User: The target is a DUF3558 domain-containing protein from an Acidimicrobiia bacterium, possibly a single domain of it: MKRAVALLLLTASACSSTNGLNIYESSGLDEAVSLEIVVDGEDGSQQWMTVSEDGQVQGLAELLDESLAEVDADDCASTVTVKFYSSDASNQQLEVGCDRIRLARAAGEPTYAAPEFAAAIREMVSDLPSP

The starting binder is this nanobody: QVQLVETGGGLVQPGGSLKLSCAASGSTSSIFMTGWYRQAPGKQRELVATMLRSGSTRSEDSVKGRFTISRDNAKNTVYLQMNSLKPEDTAVYYCNAFARVGGWQNYWGQGTQVTVSS

The two are predicted to dock like this:
Amino acid sequence: MKRAVALLLLTASACSSTNGLNIYESSGLDEAVSLEIVVDGEDGSQQWMTVSEDGQVQGLAELLDESLAEVDADDCASTVTVKFYSSDASNQQLEVGCDRIRLARAAGEPTYAAPEFAAAIREMVSDLPSP
Amino acid sequence: QVQLVETGGGLVQPGGSLKLSCAASGSTSSIFMTGWYRQAPGKQRELVATMLRSGSTRSEDSVKGRFTISRDNAKNTVYLQMNSLKPEDTAVYYCNAFARVGGWQNYWGQGTQVTVSS
Repeated sequence: MKRAVALLLLTASACSSTNGLNIYESSGLDEAVSLEIVVDGEDGSQQWMTVSEDGQVQGLAELLDESLAEVDADDCASTVTVKFYSSDASNQQLEVGCDRIRLARAAGEPTYAAPEFAAAIREMVSDLPSP
Repeated sequence: QVQLVETGGGLVQPGGSLKLSCAASGSTSSIFMTGWYRQAPGKQRELVATMLRSGSTRSEDSVKGRFTISRDNAKNTVYLQMNSLKPEDTAVYYCNAFARVGGWQNYWGQGTQVTVSS
């Protein structure tokens, strides 16, 4: 079932970006076994963390398991990157804004609204977790 | 630090129901995600269901429609309602909390046995 959706995307139909995209299905995130979060600071510093408990990885990935509406480019200043890793060492990379995401596959990839995912990721990398 | 105590396990017939509880104490405001896992004899521990602080929940396909994760924030307790139980649901059930206490850490309860047997 899950892989049939990825096959439909390979049919190269004239999919409108305004119809939304289910990134969980299109990027095969159901196969993710770990993720890495990287935060680039303005001073050139980086912070990393890795999540590798499968419930945690999938609990985060499944926040993208819905049709995500295309939105305008991000007005958020900071850059946060999430890499989802599958067991075969392949990965899917997302740039995470304040309330939106962009697949880092190709130039010109659209930005999608993902407020719950973005909030969860940004909470995990904050210096002080919110209650 | 976070402490988790599971209760509610027991022996039940196929088709029966149980409700597991996971009472959390300590730095409970630091909990970002809770989950139920289970481990049958000779098998690896597997995910059953998760809940984010936001309230978003997910259940594994094998239990979807039969098990429901829920919570009572006033009691700092997460529940697993298990309906239509099958012998293959027999396992020790563990509660997990992913919390930022200094750093990000996993906390586990001791587990509660669920046995589904005719």

Where does it sit?

Expert: It covers a mostly helical site, where target Leu60, Leu63, Ala120 and Met124 offer nonpolar surface among acidic residues such as Glu62, Glu116 and Glu123. Numbering is sequential along each chain, with no antibody scheme. All structures and outcomes here are computed predictions, so real binding may differ.

User: What happens with binder threonine 50 to phenylalanine, phenylalanine 98 to arginine and arginine 100 to leucine?

Expert: This mutant ranks far worse than the starting design, which remains the parent sequence. In the parent, binder Thr50 lies against target Gly55, Phe98 against target Gln56 and Met124, and Arg100 hydrogen-bonds to the target's Met124 backbone. The mutant has no reliable pose, and no single replacement can be blamed.

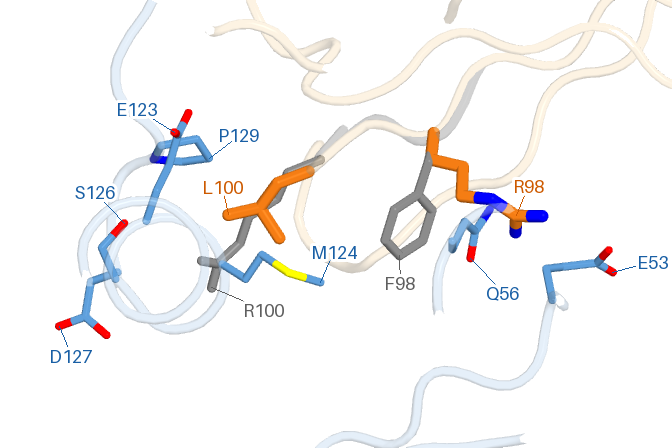
Arginine 100 to leucine and phenylalanine 98 to arginine are overlaid on the parent pose, with old side chains gray, new ones orange and target residues, including Gln56, Met124 and Asp127, blue. These views use one predicted model apiece and draw its polar contacts as dashes; the description keeps to bonds found in a majority of the models.

User: And leucine 52 to phenylalanine with arginine 58 to tyrosine?

Expert: The pair ranks worse. In the parent's CDR2, Leu52 touches target Leu63 and Arg58 forms a salt bridge with target Glu62. The mutant's placement is too uncertain to show what either ring does.

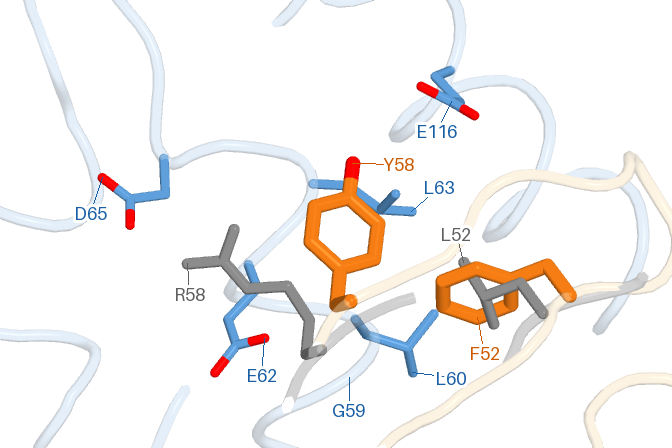
Leucine 52 to phenylalanine and arginine 58 to tyrosine appear with target Glu62 and Leu63.

User: What about arginine 58 to tyrosine alone?

Expert: It ranks better and becomes the parent sequence. Binder Tyr58 gives up the salt bridge but rests against target Gln58 and Glu62, suggesting that a broad ring suits this surface. In the framework, Leu47 gains contact with target Asp54, Glu60 no longer sits near the like charge of target Glu62, and Arg45 loses its salt bridge to target Glu53. The comparison also points to Phe52 as the previous mutant's problem.

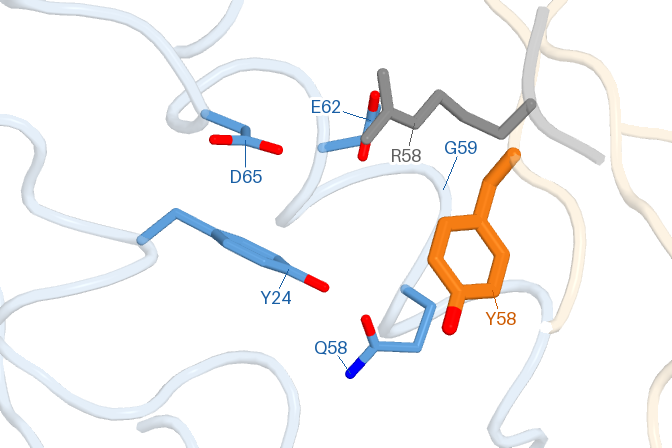
Arginine 58 to tyrosine is shown beside target Gln58 and Glu62.

User: How about phenylalanine 32 to tyrosine, phenylalanine 98 to methionine and asparagine 106 to methionine?

Expert: Together they rank far worse, with no dependable pose. The parent's Phe32, in CDR1, nestles among target Leu60, Ala120, Glu123 and Met124, where a hydroxyl may be hard to accommodate. The mutant also removes the ring at binder position 98 and the Asn106 amide that hydrogen-bonds to target Gln56.

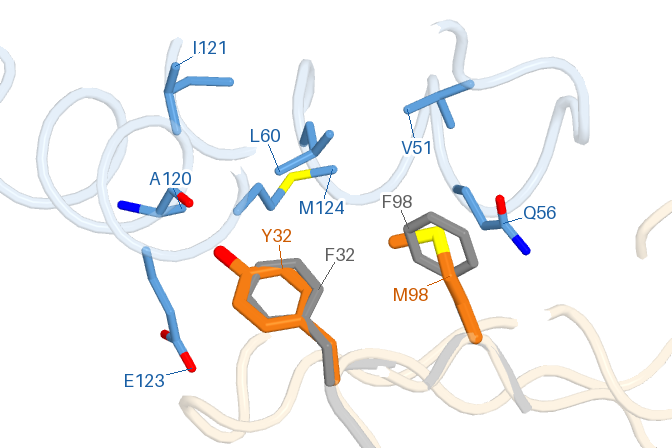
Phenylalanine 32 to tyrosine and phenylalanine 98 to methionine are overlaid on the parent pose near target Leu60 and Met124.

User: Phenylalanine 98 to serine with asparagine 106 to isoleucine?

Expert: That ranks far worse. Both CDR3 residues meet target Gln56 in the parent, one by packing and one by hydrogen bonding. The replacements probably preserve neither role, though the mutant cannot be placed with confidence.

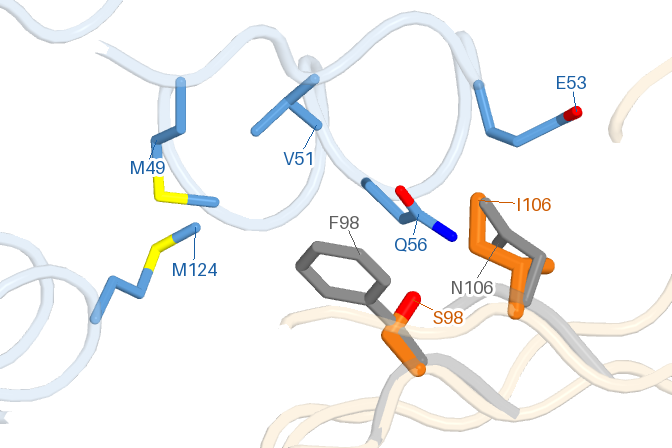
Phenylalanine 98 to serine and asparagine 106 to isoleucine are overlaid on the parent pose near target Gln56 and Met124.

User: What do leucine 52 to alanine and tyrosine 58 to asparagine do?

Expert: The mutant ranks far worse. In the current parent, Leu52 covers target Gly59, while Tyr58 covers target Gln58 and Glu62. Smaller side chains may leave this helix poorly covered, but there is no trustworthy pose to confirm it.

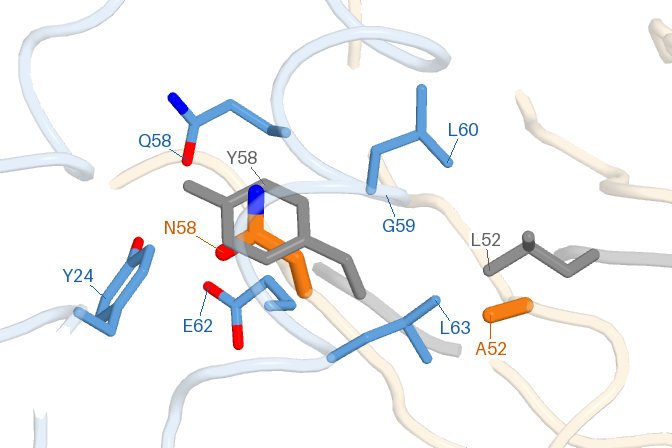
Tyrosine 58 to asparagine and leucine 52 to alanine appear with target Gln58, Gly59 and Glu62.

User: And phenylalanine 98 to threonine?

Expert: This one replacement ranks far worse and leaves the pose unresolved. It isolates binder Phe98 as important, probably because a short, polar side chain cannot span target Gln56 and Met124 as the ring does.

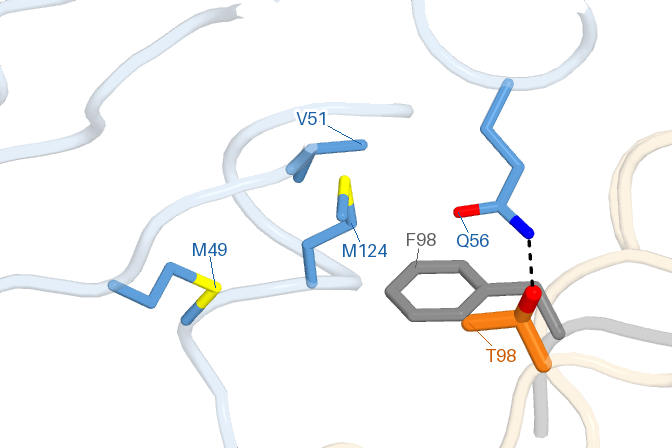
Phenylalanine 98 to threonine is shown with target Met49, Val51, Gln56 and Met124.

User: What about arginine 53 to threonine, tyrosine 58 to isoleucine and phenylalanine 98 to leucine?

Expert: The combination ranks far worse. Binder Ile58 still contacts target Gln58 and Glu62 and adds Gly59. However, binder Thr53 only grazes target Glu123, where arginine makes a salt bridge, and Leu98 keeps target Gln56 but loses Met124. Binder Tyr37, Leu47 and Thr50 also lose contacts at target Asp54 and Gly55, so the cost may be spread widely.

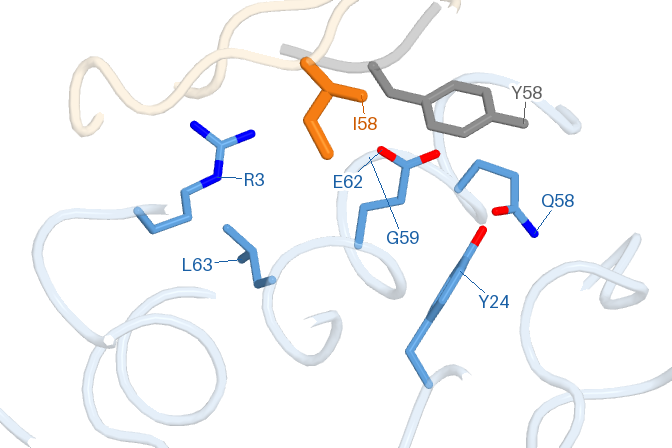
Tyrosine 58 to isoleucine appears beside target Gln58, Gly59 and Glu62.

User: Methionine 33 to valine with asparagine 96 to histidine?

Expert: These rank far worse, with no reliable placement. In the parent, Met33 lies against target Gln56 and Leu60, and Asn96 hydrogen-bonds to that same glutamine. A shorter, branched valine or a bulkier histidine could disturb the fit around it.

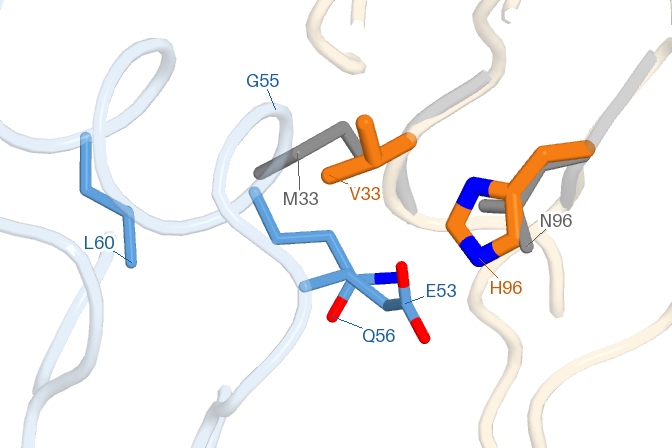
Methionine 33 to valine and asparagine 96 to histidine are overlaid on the parent pose near target Gln56 and Leu60.

User: How does arginine 53 to alanine fare?

Expert: It ranks worse. The salt bridge to target Glu123 disappears, and binder Ala53 finds no lasting contact. Binder Arg45 regains its bridge to target Glu53, apparently without compensating, so the charge pair in CDR2 seems useful.

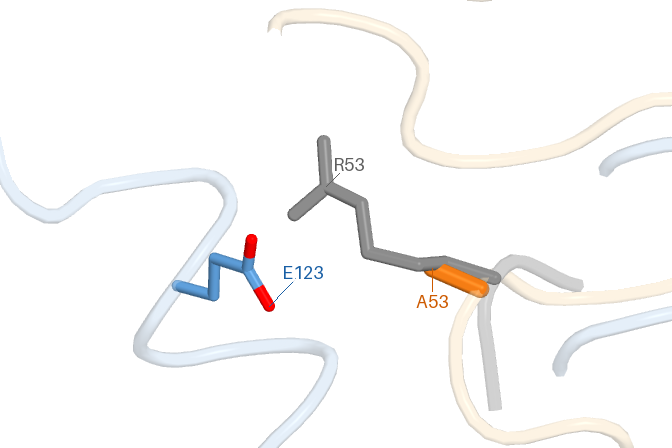
Arginine 53 to alanine is shown with target Glu123.

User: And phenylalanine 32 to proline with tyrosine 58 to serine?

Expert: This mutant ranks far worse. It removes two rings, one by target Leu60 and Met124, the other by target Gln58 and Glu62. Proline may also reshape CDR1, but the pose is too doubtful to tell.

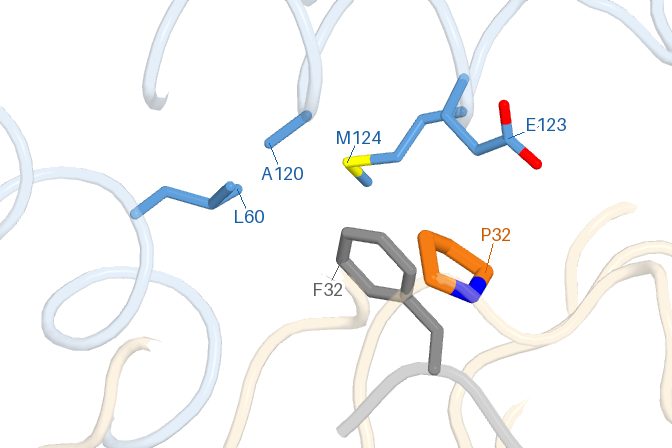
Phenylalanine 32 to proline appears among target Leu60, Ala120, Glu123 and Met124.

User: What about threonine 50 to lysine?

Expert: Lysine ranks far worse. Binder Thr50 sits against target Gly55, whose lack of a side chain allows a close approach. A long, charged residue probably cannot fit there, although the mutant yields no credible pose to inspect.

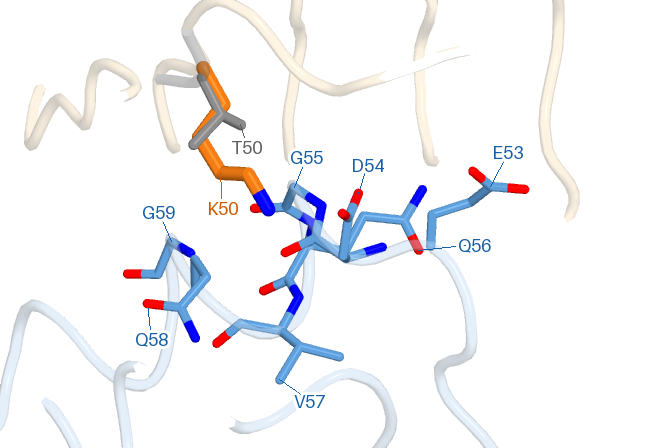
Threonine 50 to lysine is overlaid on the parent pose near target Gly55 and Gly59.

User: Phenylalanine 32 to tryptophan, methionine 33 to isoleucine and tryptophan 104 to phenylalanine?

Expert: The three together rank worse. Binder Ile33 keeps methionine's partners, but Trp32 loses target Leu60 and Ala120. Binder Phe104 still meets target Met49 and Met124, yet lacks the ring NH that bonds to the Met124 backbone. Despite some gains elsewhere, the binder also loses its Arg53 salt bridge and Tyr37 hydrogen bond. Staying hydrophobic seems insufficient when shape and hydrogen bonding change.

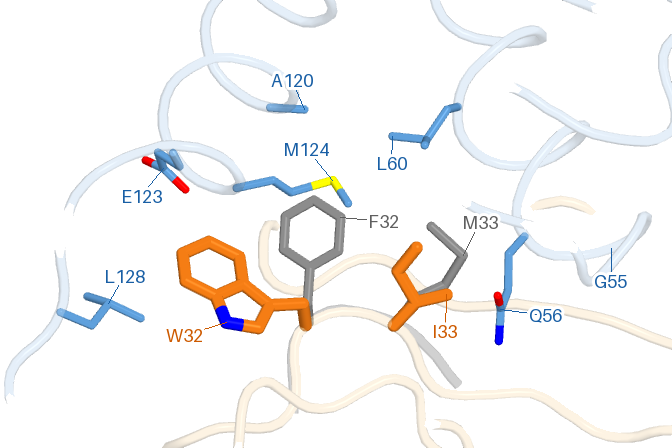
Phenylalanine 32 to tryptophan and methionine 33 to isoleucine appear with target Gln56, Leu60 and Met124.

User: What happens with threonine 57 to asparagine and arginine 100 to lysine?

Expert: The mutant ranks better, and both replacements enter the parent sequence. Binder position 57 only brushes target Glu62 either way. Binder Lys100 keeps the parent's salt bridge to target Asp127 but loses the bond to the target's Met124 backbone, while Phe98 gains target Met49. These contacts do not clearly explain the improvement.

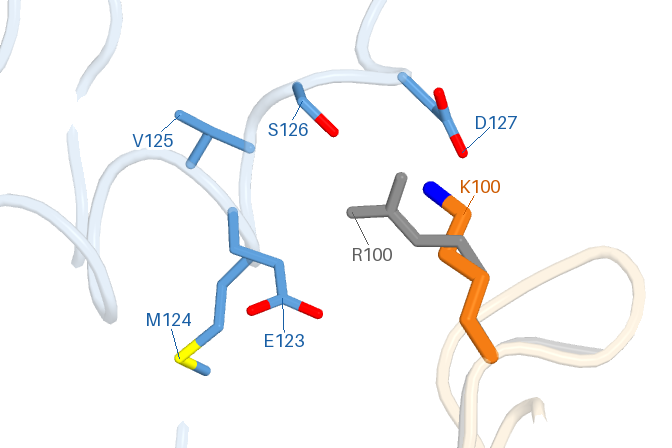
Arginine 100 to lysine is shown near target Met124, Ser126 and Asp127.

User: And threonine 50 to asparagine, serine 56 to asparagine and tyrosine 58 to arginine?

Expert: That set ranks far worse. Binder Arg58 recovers its salt bridge to target Glu62 and bonds to its backbone, but leaves target Gln58. Binder Asn50 hardly reaches target Gly55, and positions 54 and 56 both lose hydrogen bonds to target Glu116. The charge pair apparently cannot offset the losses across CDR2.

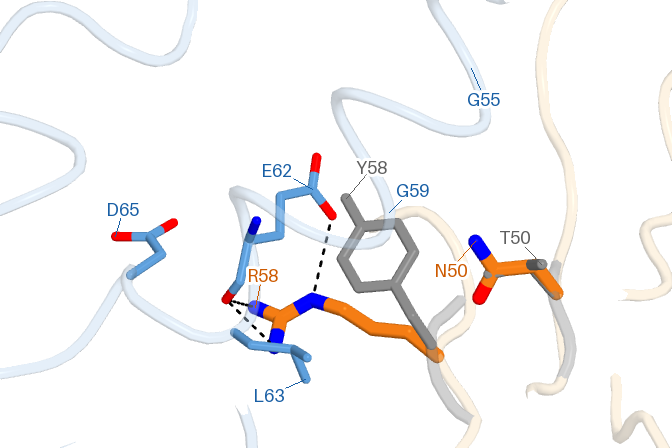
Tyrosine 58 to arginine and threonine 50 to asparagine appear near target Gly55 and Glu62, with the parent overlaid on the mutant's pose.

User: Tyrosine 58 to aspartate?

Expert: Aspartate ranks worse. It loses target Gln58 and puts a negative charge beside target Glu62, which binder Glu60 now also approaches. Repulsion and reduced packing are both plausible causes.

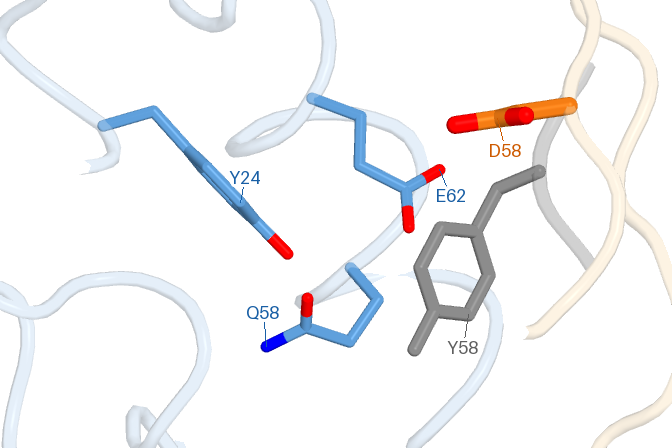
Tyrosine 58 to aspartate is shown with target Tyr24, Gln58 and Glu62.

User: How about serine 54 to glycine, serine 56 to arginine and phenylalanine 98 to tryptophan?

Expert: This mutant ranks better, so all three carry into the parent sequence. Both serines' hydrogen bonds to target Glu116 go, and binder Gly54 has no stable partner. However, binder Arg56 forms salt bridges with target Glu66 and Glu116, lies along target Glu62 and Leu63, and bonds to the Glu62 backbone. Binder Trp98 retains target Met49, Gln56 and Met124 and adds Val51 and Leu60, while binder Met33 lets go of that leucine. Either charge pairing or fuller nonpolar packing could explain the gain, as the replacements are not separated.

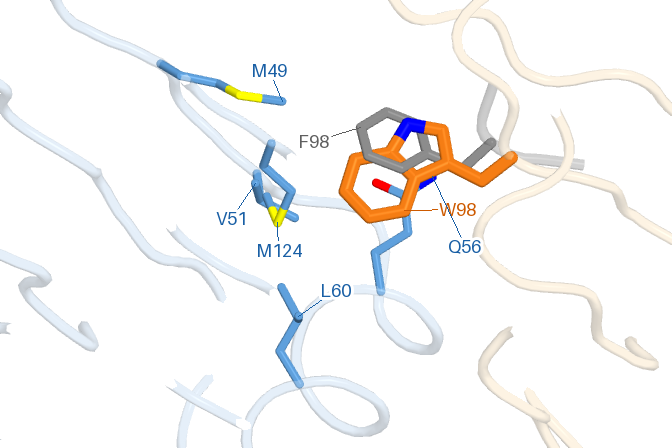
Phenylalanine 98 to tryptophan appears among target Met49, Val51, Gln56, Leu60 and Met124.

User: What about threonine 50 to glutamine, leucine 52 to tyrosine and tryptophan 104 to tyrosine?

Expert: It ranks far worse, and the nanobody adopts a different pose. Binder Gln50 loses target Gly55, Tyr52 shifts from target Leu63 to Gln56, Gly59 and Leu60, and Tyr104 leaves target Met49 and Met124 for Pro115 and Glu116. Extra bulk in CDR2 or loss of the tryptophan may dislodge the original arrangement.

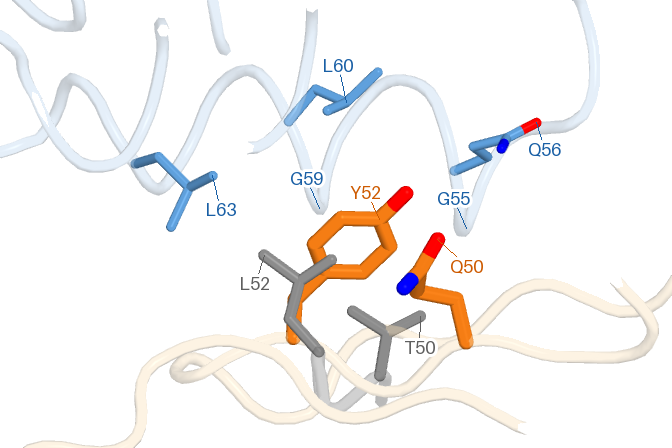
Leucine 52 to tyrosine and threonine 50 to glutamine are shown with target Gly55, Gly59 and Leu63.

User: Which design ranks best overall?

Expert: The mutant that introduces Gly54, Arg56 and Trp98, and inherits Asn57, Tyr58 and Lys100. It ranks far better than the start, and its interface is confidently predicted.

Its sequence is: QVQLVETGGGLVQPGGSLKLSCAASGSTSSIFMTGWYRQAPGKQRELVATMLRGGRNYSEDSVKGRFTISRDNAKNTVYLQMNSLKPEDTAVYYCNAWAKVGGWQNYWGQGTQVTVSS

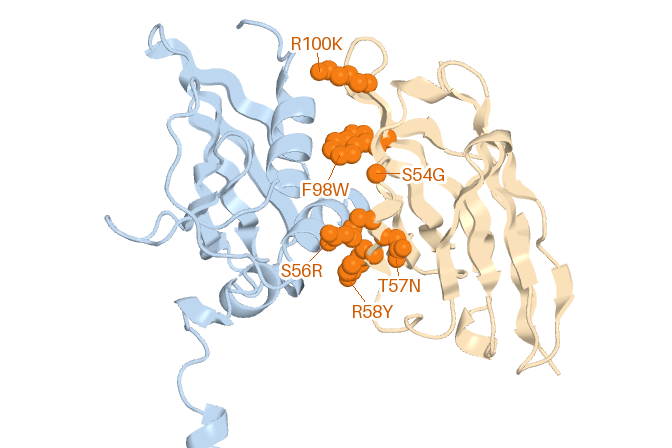
The whole final complex shows the target in pale blue and the binder in pale orange, with side chains that differ from the start as orange spheres.

User: What does this target want from a binder?

Expert: The predictions favor aromatic rings around target Met124: phenylalanine at binder position 32, a large ring at 98, where the best design has tryptophan, and tryptophan at 104, which also supplies a hydrogen bond to the target backbone. Binder Met33 and Asn106 meet target Gln56, while Tyr37, Leu47 and a compact Thr50 fit against target Gly55.

Around that core, they favor positive side chains facing acidic ones: binder Arg53 at target Glu123, Arg56 at target Glu66 and Glu116, and Lys100 at target Asp127, although only Arg53 is tested alone. Binder position 58 is the exception, where tyrosine outranks a salt-bridging arginine.

They argue most directly against threonine at 98, lysine at 50, alanine at 53, aspartate at 58 and phenylalanine at 52. Combined replacements suggest, less certainly, avoiding other nonaromatic residues at 98, added bulk at 50 or 52, and changes to the rings at 32 and 104.